# Shaping a nanobody against Pneumocystis profilin

A tyrosine on a helix near the end of the target chain lay at the heart of this site, with nanobody side chains gathered around its ring. The target was profilin, an actin-binding protein, from Pneumocystis jirovecii. The structures, and the effect of every change on the interface, came from computational prediction rather than measurement.

Here is the target: MSWGDYINKSLLETGKITNAAIASREGTSVWASNDGFSLGLDELKILASGFDDPTQILGSGFYLSGKKYVAIRVEGRSIYGKQGSESVYCVQTGKTIIIACFHKTTQTGEAVKIVETLSDYLISVGF

And here is the starting nanobody: QVQLQESGGGLVQAGGSLRLSCAAAGRTDSLIAMGWFRQAPGKEREFVGTMLLLYDVAYYADSVKGRFIISRDNAKNTVYLQMNSLKPEDTAVYYCAALEGRRGLDAQYDYWGQGTQVTVSS

Numbering runs sequentially along each chain, not by an antibody scheme. That tyrosine was profilin's Tyr121, and it met the binder's framework residue Phe47 along with Thr50, Leu52 and Tyr59 of the CDR2 loop. CDR2 also reached the target's N-terminal helix. The binder's Ile32, in CDR1, rested on target Thr117 and Asp120, while CDR3 covered target Asp120, Ile123 and Ser124 and extended to the loop residues Arg77 and Thr93. Each design was made from the running best and compared with it.

## p.Arg103Gly/p.Tyr109Phe

We begin in CDR3, where p.Arg103Gly/p.Tyr109Phe was predicted to boost binding. The binder's Arg103 had made a backbone hydrogen bond to target Arg77, whereas glycine found no lasting partner. Phe109, a tyrosine minus its hydroxyl, stayed on target Ser124 and also reached Tyr121.

Nearby, binder Gln108 gained a backbone-to-backbone hydrogen bond with target Ser124, and binder Leu105 eased away from target Thr93 and Ile123. We cannot credit either change alone, and both entered the running best.

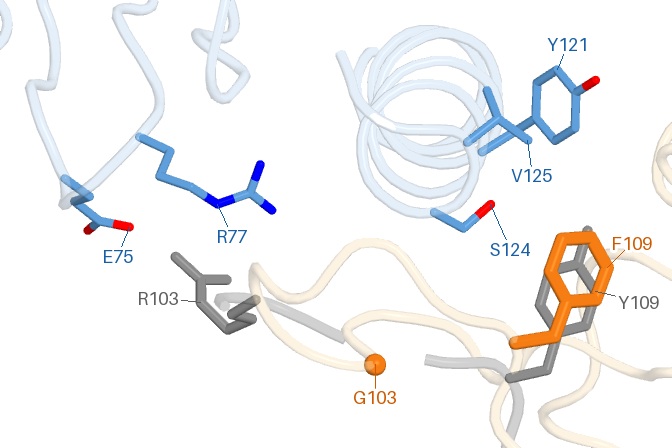
The changes p.Arg103Gly/p.Tyr109Phe, with old side chains in gray, new ones in orange, and target Glu75, Arg77, Tyr121, Ser124 and Val125 in blue. These views use one predicted model apiece and draw its polar contacts as dashes; the text follows the consensus of the predictions, so the two can differ.

## p.Tyr59Ile

In CDR2, p.Tyr59Ile was computed to be unfavorable and was set aside. The binder's tyrosine had lain against target Met1, Tyr6, Lys9 and Tyr121 and hydrogen-bonded to Ser10. Isoleucine lost Lys9 and Ser10 while keeping the rest, which suggested that a short hydrophobic group could do only part of the job.

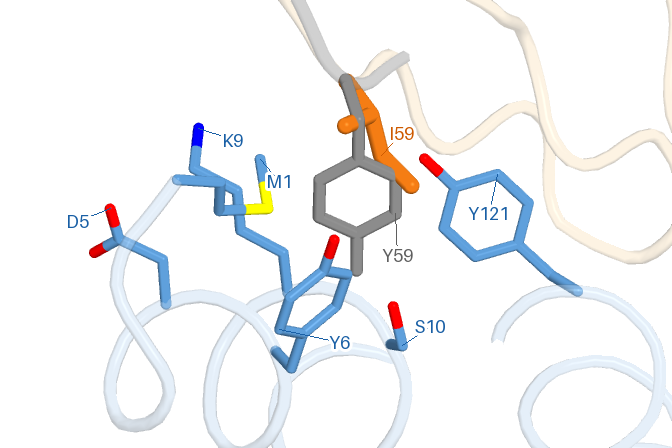
The change p.Tyr59Ile among target Met1, Tyr6, Lys9, Ser10 and Tyr121.

## p.Ile32Phe/p.Val57Asn

The pair p.Ile32Phe/p.Val57Asn was predicted to diminish binding sharply and was dropped. Binder Ile32 had rested on target Thr117 and Asp120, and binder Val57 on target Lys9. The variant could not be placed reliably, so we have no new contacts to read. A bulky ring may have crowded the helix, or a polar amide may have been a poor substitute for valine.

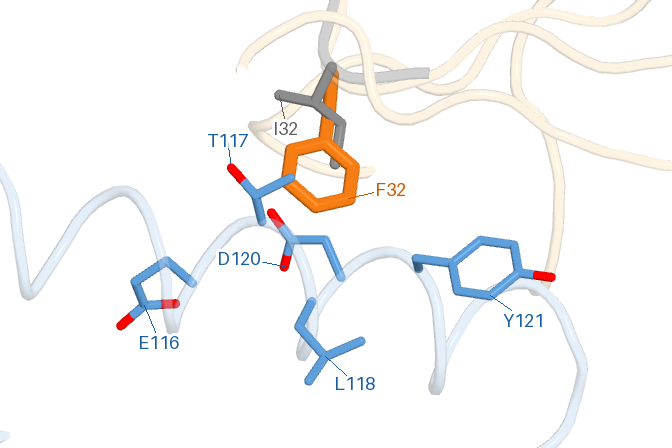
The change p.Ile32Phe, laid onto the earlier design's pose, near target Thr117, Asp120 and Tyr121.

## p.Tyr55Phe/p.Leu99Gly

Next came p.Tyr55Phe/p.Leu99Gly, computed to be strongly unfavorable and not kept. The binder's Tyr55 had touched target Thr14 and Ile114 and hydrogen-bonded to Glu110, while its Leu99, in CDR3, had covered target Asp120, Tyr121 and Ser124. No trustworthy arrangement of the complex emerged. The missing hydroxyl, the missing leucine side chain or both could have been responsible.

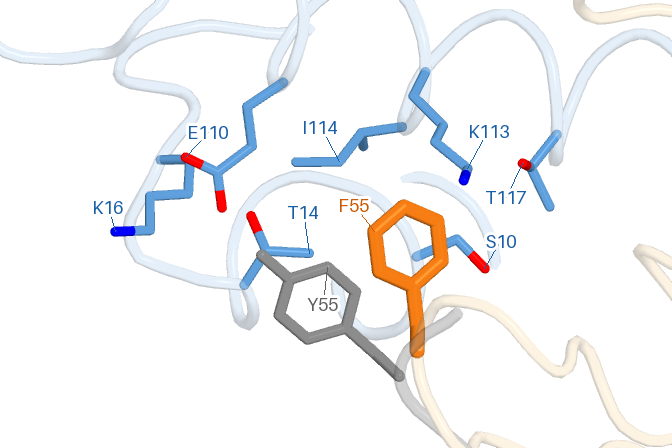
The change p.Tyr55Phe, superimposed on the earlier design's pose, with target Thr14, Glu110 and Ile114.

## p.Tyr55Gly

On its own, p.Tyr55Gly was predicted to diminish binding greatly, and the running best stood. Glycine kept none of the tyrosine's contacts with target Thr14, Ile114 and Glu110. This isolated position 55, and suggested that a side chain bridging the target's terminal helices mattered, although glycine may also have loosened the loop.

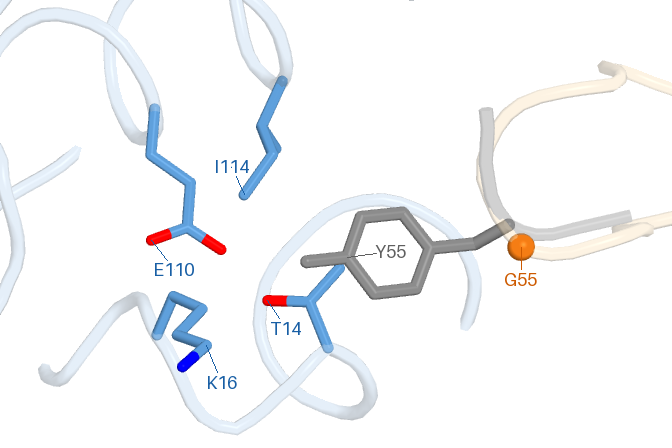
The change p.Tyr55Gly beside target Thr14, Lys16, Glu110 and Ile114.

## p.Leu52Ile/p.Tyr55Ile

The design p.Leu52Ile/p.Tyr55Ile was computed to be unfavorable and went no further. Binder position 52 kept target Tyr121 but lost Thr117. Position 55 exchanged target Thr14, Ile114 and Glu110 for Ser10. Isoleucine branches close to the backbone and perhaps lacked the shape or reach needed at one or both sites.

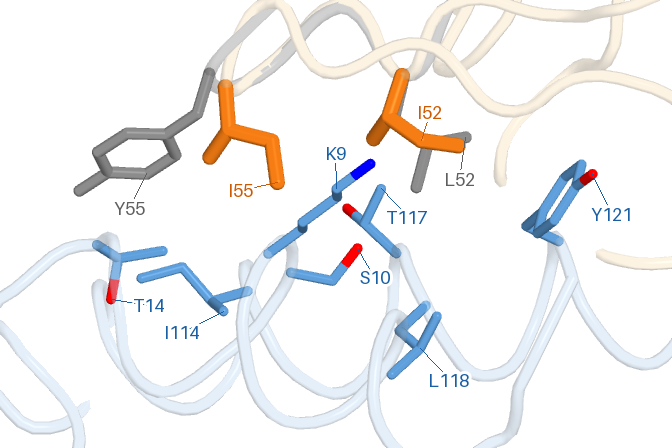
The changes p.Leu52Ile/p.Tyr55Ile with target Ser10, Thr14, Ile114, Thr117 and Tyr121.

## p.Leu52Asn

The single change p.Leu52Asn was predicted to diminish binding severely and was discarded. The binder's leucine had nestled against target Thr117 and Tyr121; with asparagine, the nanobody's placement became uncertain. These side chains are broadly similar in shape, so the likely problem was burying a polar amide where hydrocarbon had fitted.

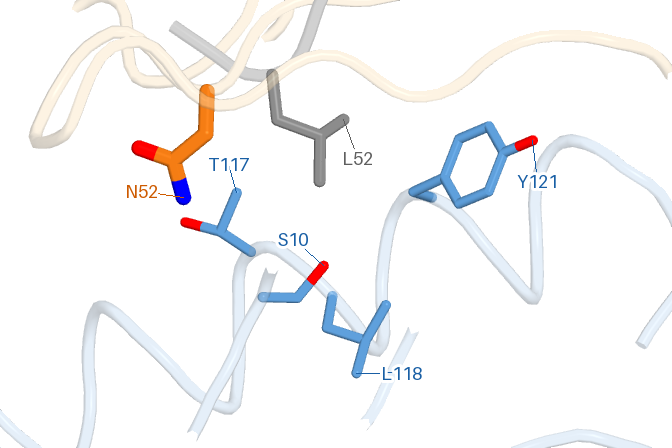
The change p.Leu52Asn near target Ser10, Thr117, Leu118 and Tyr121.

## p.Leu53Phe

One position along, p.Leu53Phe was computed to be favorable and joined the running best. Neither leucine nor phenylalanine made steady contact with profilin, so direct contacts did not explain the result. The neighboring binder Leu54 did gain a contact with target Thr117, and the ring may have helped by adjusting how CDR2 sat.

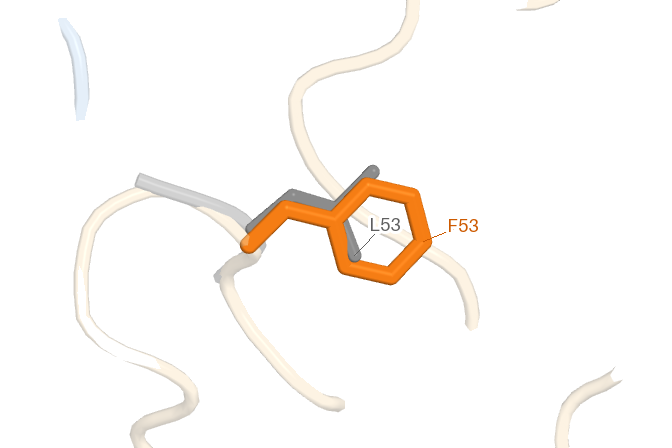
The change p.Leu53Phe, with no target residue close enough to be drawn.

## p.Leu105Ile

Back in CDR3, p.Leu105Ile was computed to be neutral, so leucine stayed. It had only grazed target Arg77 and Ile123, and isoleucine grazed Ile123 alone. With so little contact, the branching of the side chain apparently mattered little.

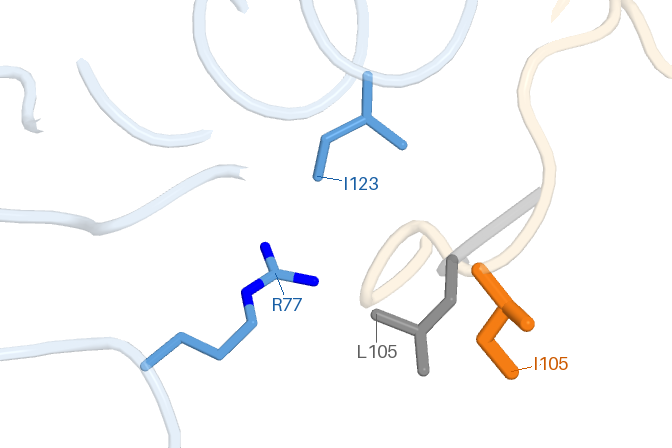
The change p.Leu105Ile beside target Arg77 and Ile123.

## p.Gly103Arg/p.Gln108Lys

The pair p.Gly103Arg/p.Gln108Lys was predicted to boost binding and became the running best. Binder Gly103 had brushed target Asp120, and the restored arginine brushed Arg77. Binder Lys108 kept the glutamine's backbone-to-backbone hydrogen bond with target Ser124.

Notice that the gains lay elsewhere: binder Arg102 settled against target Asp120 and Ile123, and binder Leu105 against Thr93. That pointed to a better-seated CDR3, though we cannot tell which change was responsible.

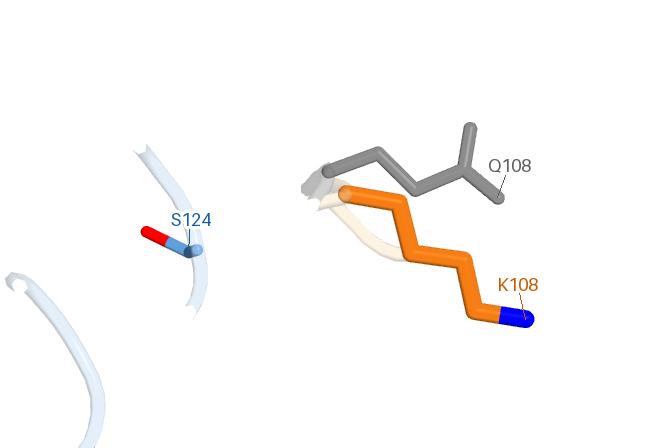
The change p.Gln108Lys next to target Ser124.

## p.Tyr55Arg

The change p.Tyr55Arg was computed to be highly unfavorable and was not adopted. In the running best, the binder's tyrosine lay on target Thr14 and Ile114, by now without its Glu110 hydrogen bond. Arginine touched target Glu13 and Thr14 and hydrogen-bonded to the backbone of Lys9 and Glu13, but left Ile114. Glycine and isoleucine had lost that hydrophobic contact too, and new polar bonds seemingly could not replace it.

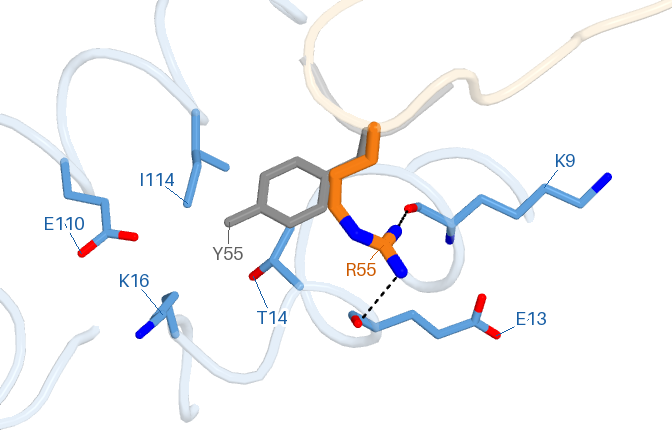
The change p.Tyr55Arg among target Lys9, Glu13, Thr14 and Ile114.

## p.Tyr59Asp/p.Ala107Val

Together, p.Tyr59Asp/p.Ala107Val were predicted to diminish binding steeply, and neither was kept. Binder Asp59 touched target Met1, Tyr6 and Tyr121, hydrogen-bonding to the Met1 backbone and both tyrosines, but gave up Asp5, Lys9 and Ser10. Binder Val107 skimmed target Ile123 and Ser124, as alanine had, but no longer Gly126.

The surroundings shifted too. Among other changes, binder Thr50 gained a hydrogen bond to target Tyr121, while binder Phe47 lost Tyr121 and Leu52 lost Thr117. The added hydrogen bonds probably did not repay the cost of putting a charge where a ring had been.

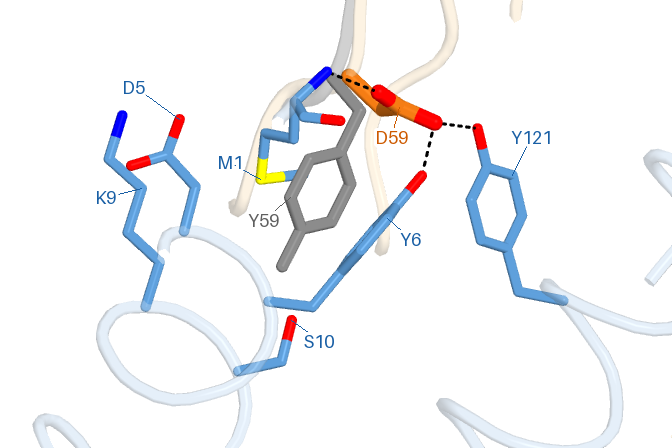
The change p.Tyr59Asp with target Met1, Asp5, Tyr6, Lys9, Ser10 and Tyr121.

## p.Ala107Leu

Taken alone, p.Ala107Leu was computed to be very unfavorable, so alanine remained. Where alanine had lightly touched target Ile123, Ser124 and Gly126, leucine pressed onto Asp120 and Ile123. However, binder Arg102 lost its packing against those same residues, and binder Leu105 lost Ile123. The larger side chain appeared to displace its own CDR3 neighbors.

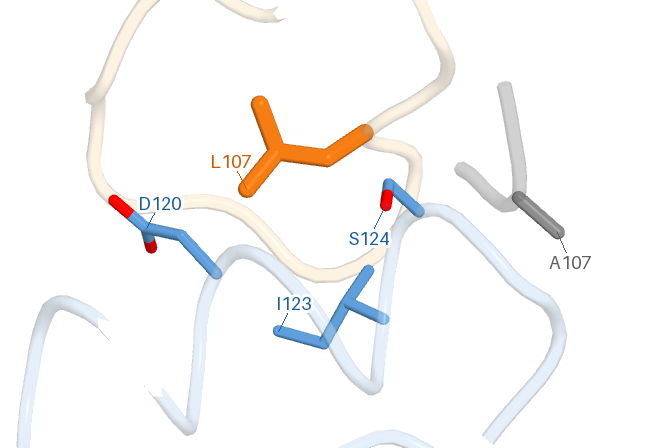
The change p.Ala107Leu, with the old binder laid onto the new pose, near target Asp120, Ile123 and Ser124.

## p.Tyr59Leu

With p.Tyr59Leu, binding was predicted to diminish greatly, and the change was rejected. Leucine touched target Met1, Tyr6, Lys9 and Tyr121, but lacked the tyrosine's contact with Asp5 and its hydrogen bond to Ser10. Binder Leu54 also came off target Thr117, and Leu105 off Thr93. As with isoleucine, hydrophobicity alone seemed insufficient.

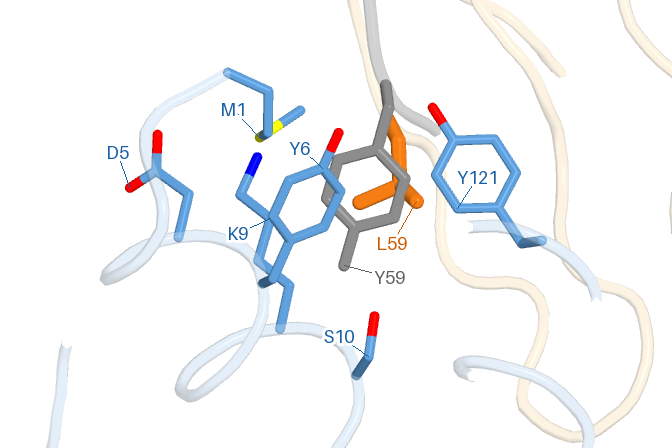
The change p.Tyr59Leu amid target Met1, Asp5, Tyr6, Lys9, Ser10 and Tyr121.

## p.Gly101Glu/p.Arg103Lys

The CDR3 pair p.Gly101Glu/p.Arg103Lys was predicted to leave binding about the same and was not carried forward. Glutamate, like glycine, only brushed target Asp120, and lysine lost the arginine's faint contact with Arg77. Binder Phe47 also slipped off target Tyr121. Both changed positions seemed peripheral enough to tolerate these side chains.

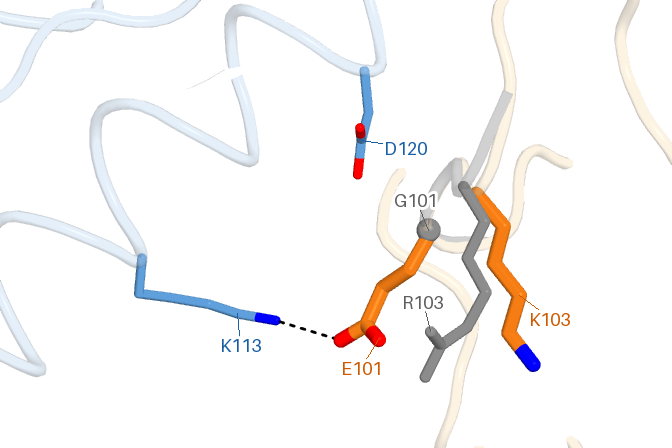
The changes p.Gly101Glu/p.Arg103Lys with target Lys113 and Asp120.

## p.Leu54Tyr

In CDR2, p.Leu54Tyr was computed to be neutral, leaving the running best unchanged. Tyrosine kept the leucine's contacts with target Lys113 and Ile114 but not Thr117. Binder Tyr55 picked up target Ser10, Thr117 and a hydrogen bond to the Ile114 backbone. Meanwhile, binder Leu52 lost Thr117, and Arg102 lost its backbone hydrogen bond to target Asp120. Gains and losses may simply have cancelled.

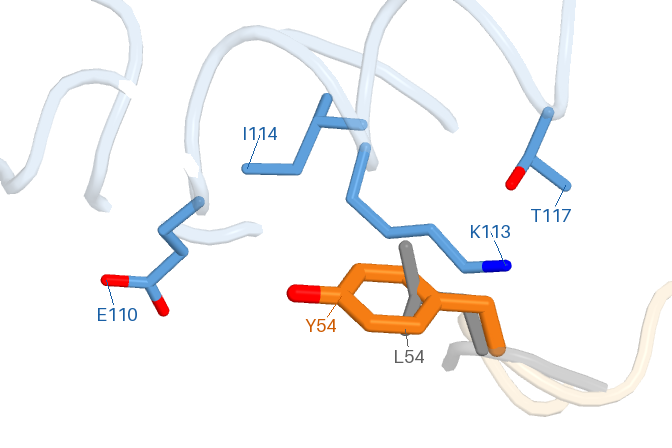
The change p.Leu54Tyr beside target Glu110, Lys113, Ile114 and Thr117.

## p.Leu99Glu/p.Gly104Phe

The design p.Leu99Glu/p.Gly104Phe was computed to be strongly unfavorable and was left behind. Binder position 99 traded packing against target Ser124 for a hydrogen bond to it, and Phe104 lost the glycine's glancing contact with Ile123. Binder Tyr55 gained contacts, but Leu52 left target Thr117, and Arg102 no longer lay against Asp120 and Ile123. Either the new charge or the loss of a flexible glycine could have unsettled CDR3.

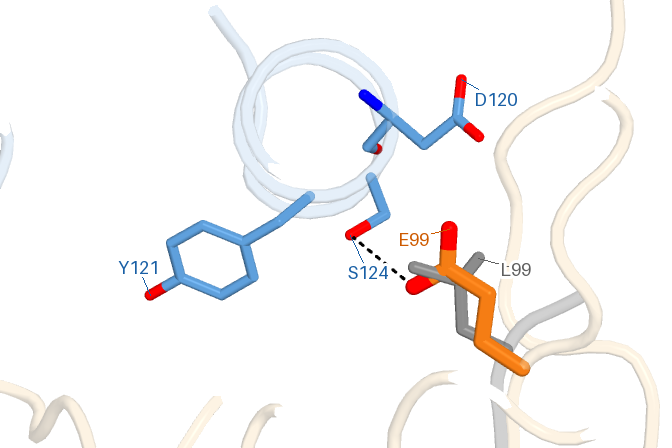
The change p.Leu99Glu near target Asp120, Tyr121 and Ser124.

## p.Tyr59Gln

The change p.Tyr59Gln was predicted to diminish binding drastically, and tyrosine was retained. It had contacted target Asp5, Tyr6, Lys9 and Tyr121 and hydrogen-bonded to Ser10, whereas the variant gave no dependable complex. Glutamine can form hydrogen bonds, but presumably could not stand in for the broad, rigid ring.

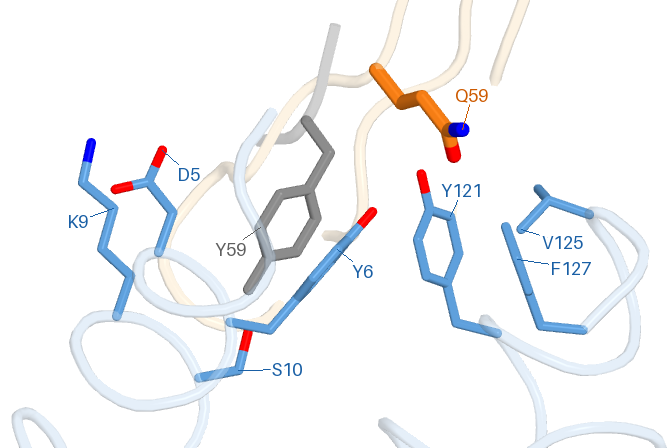
The change p.Tyr59Gln with target Asp5, Tyr6, Lys9, Ser10 and Tyr121.

## p.Leu53Phe/p.Gln108Lys/p.Tyr109Phe

The best design overall carried p.Leu53Phe/p.Gln108Lys/p.Tyr109Phe, with position 103 back at arginine. Together these changes were predicted to boost binding greatly over the start, and the interface was modelled with confidence. It included further framework contacts: a hydrogen bond from binder Asp62 to the backbone of target Met1, and a salt bridge from binder Lys65 to target Asp5.

Here is its sequence: QVQLQESGGGLVQAGGSLRLSCAAAGRTDSLIAMGWFRQAPGKEREFVGTMLFLYDVAYYADSVKGRFIISRDNAKNTVYLQMNSLKPEDTAVYYCAALEGRRGLDAKFDYWGQGTQVTVSS

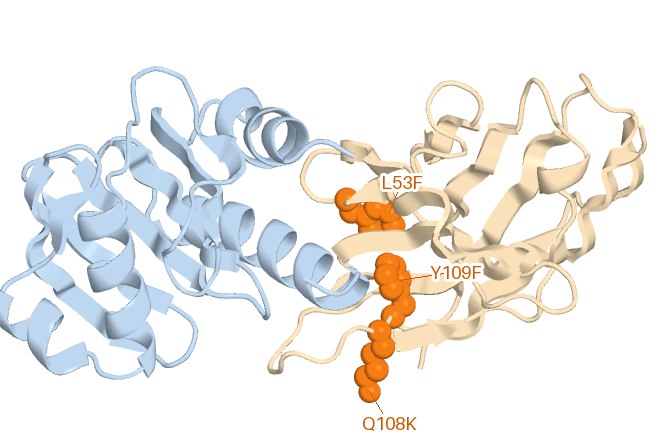
The whole final complex, with the target in pale blue, the binder in pale orange, and side chains that differ from the start as orange spheres.

So what did this target want from a binder? The predictions favored a CDR2 that spanned profilin's terminal helices. Binder Tyr59 offered a ring to target Tyr6 and Tyr121 and a hydrogen bond to Ser10, Tyr55 covered target Thr14 and Ile114, and Leu52 laid hydrocarbon against target Thr117 and Tyr121. Every design that replaced one of these was computed to be unfavorable. Keeping binder Ile32, Val57 and Leu99 also looked prudent, although they were changed only in pairs.

The predicted gains came around that core, with phenylalanine at binder position 53 and in paired changes that brought Phe109 and Lys108, while positions 54, 101, 103 and 105 tolerated the substitutions tried. The predictions favored keeping position 107 small, and they argued against trading the central rings and leucine for shorter, polar or charged side chains, even where new hydrogen bonds appeared.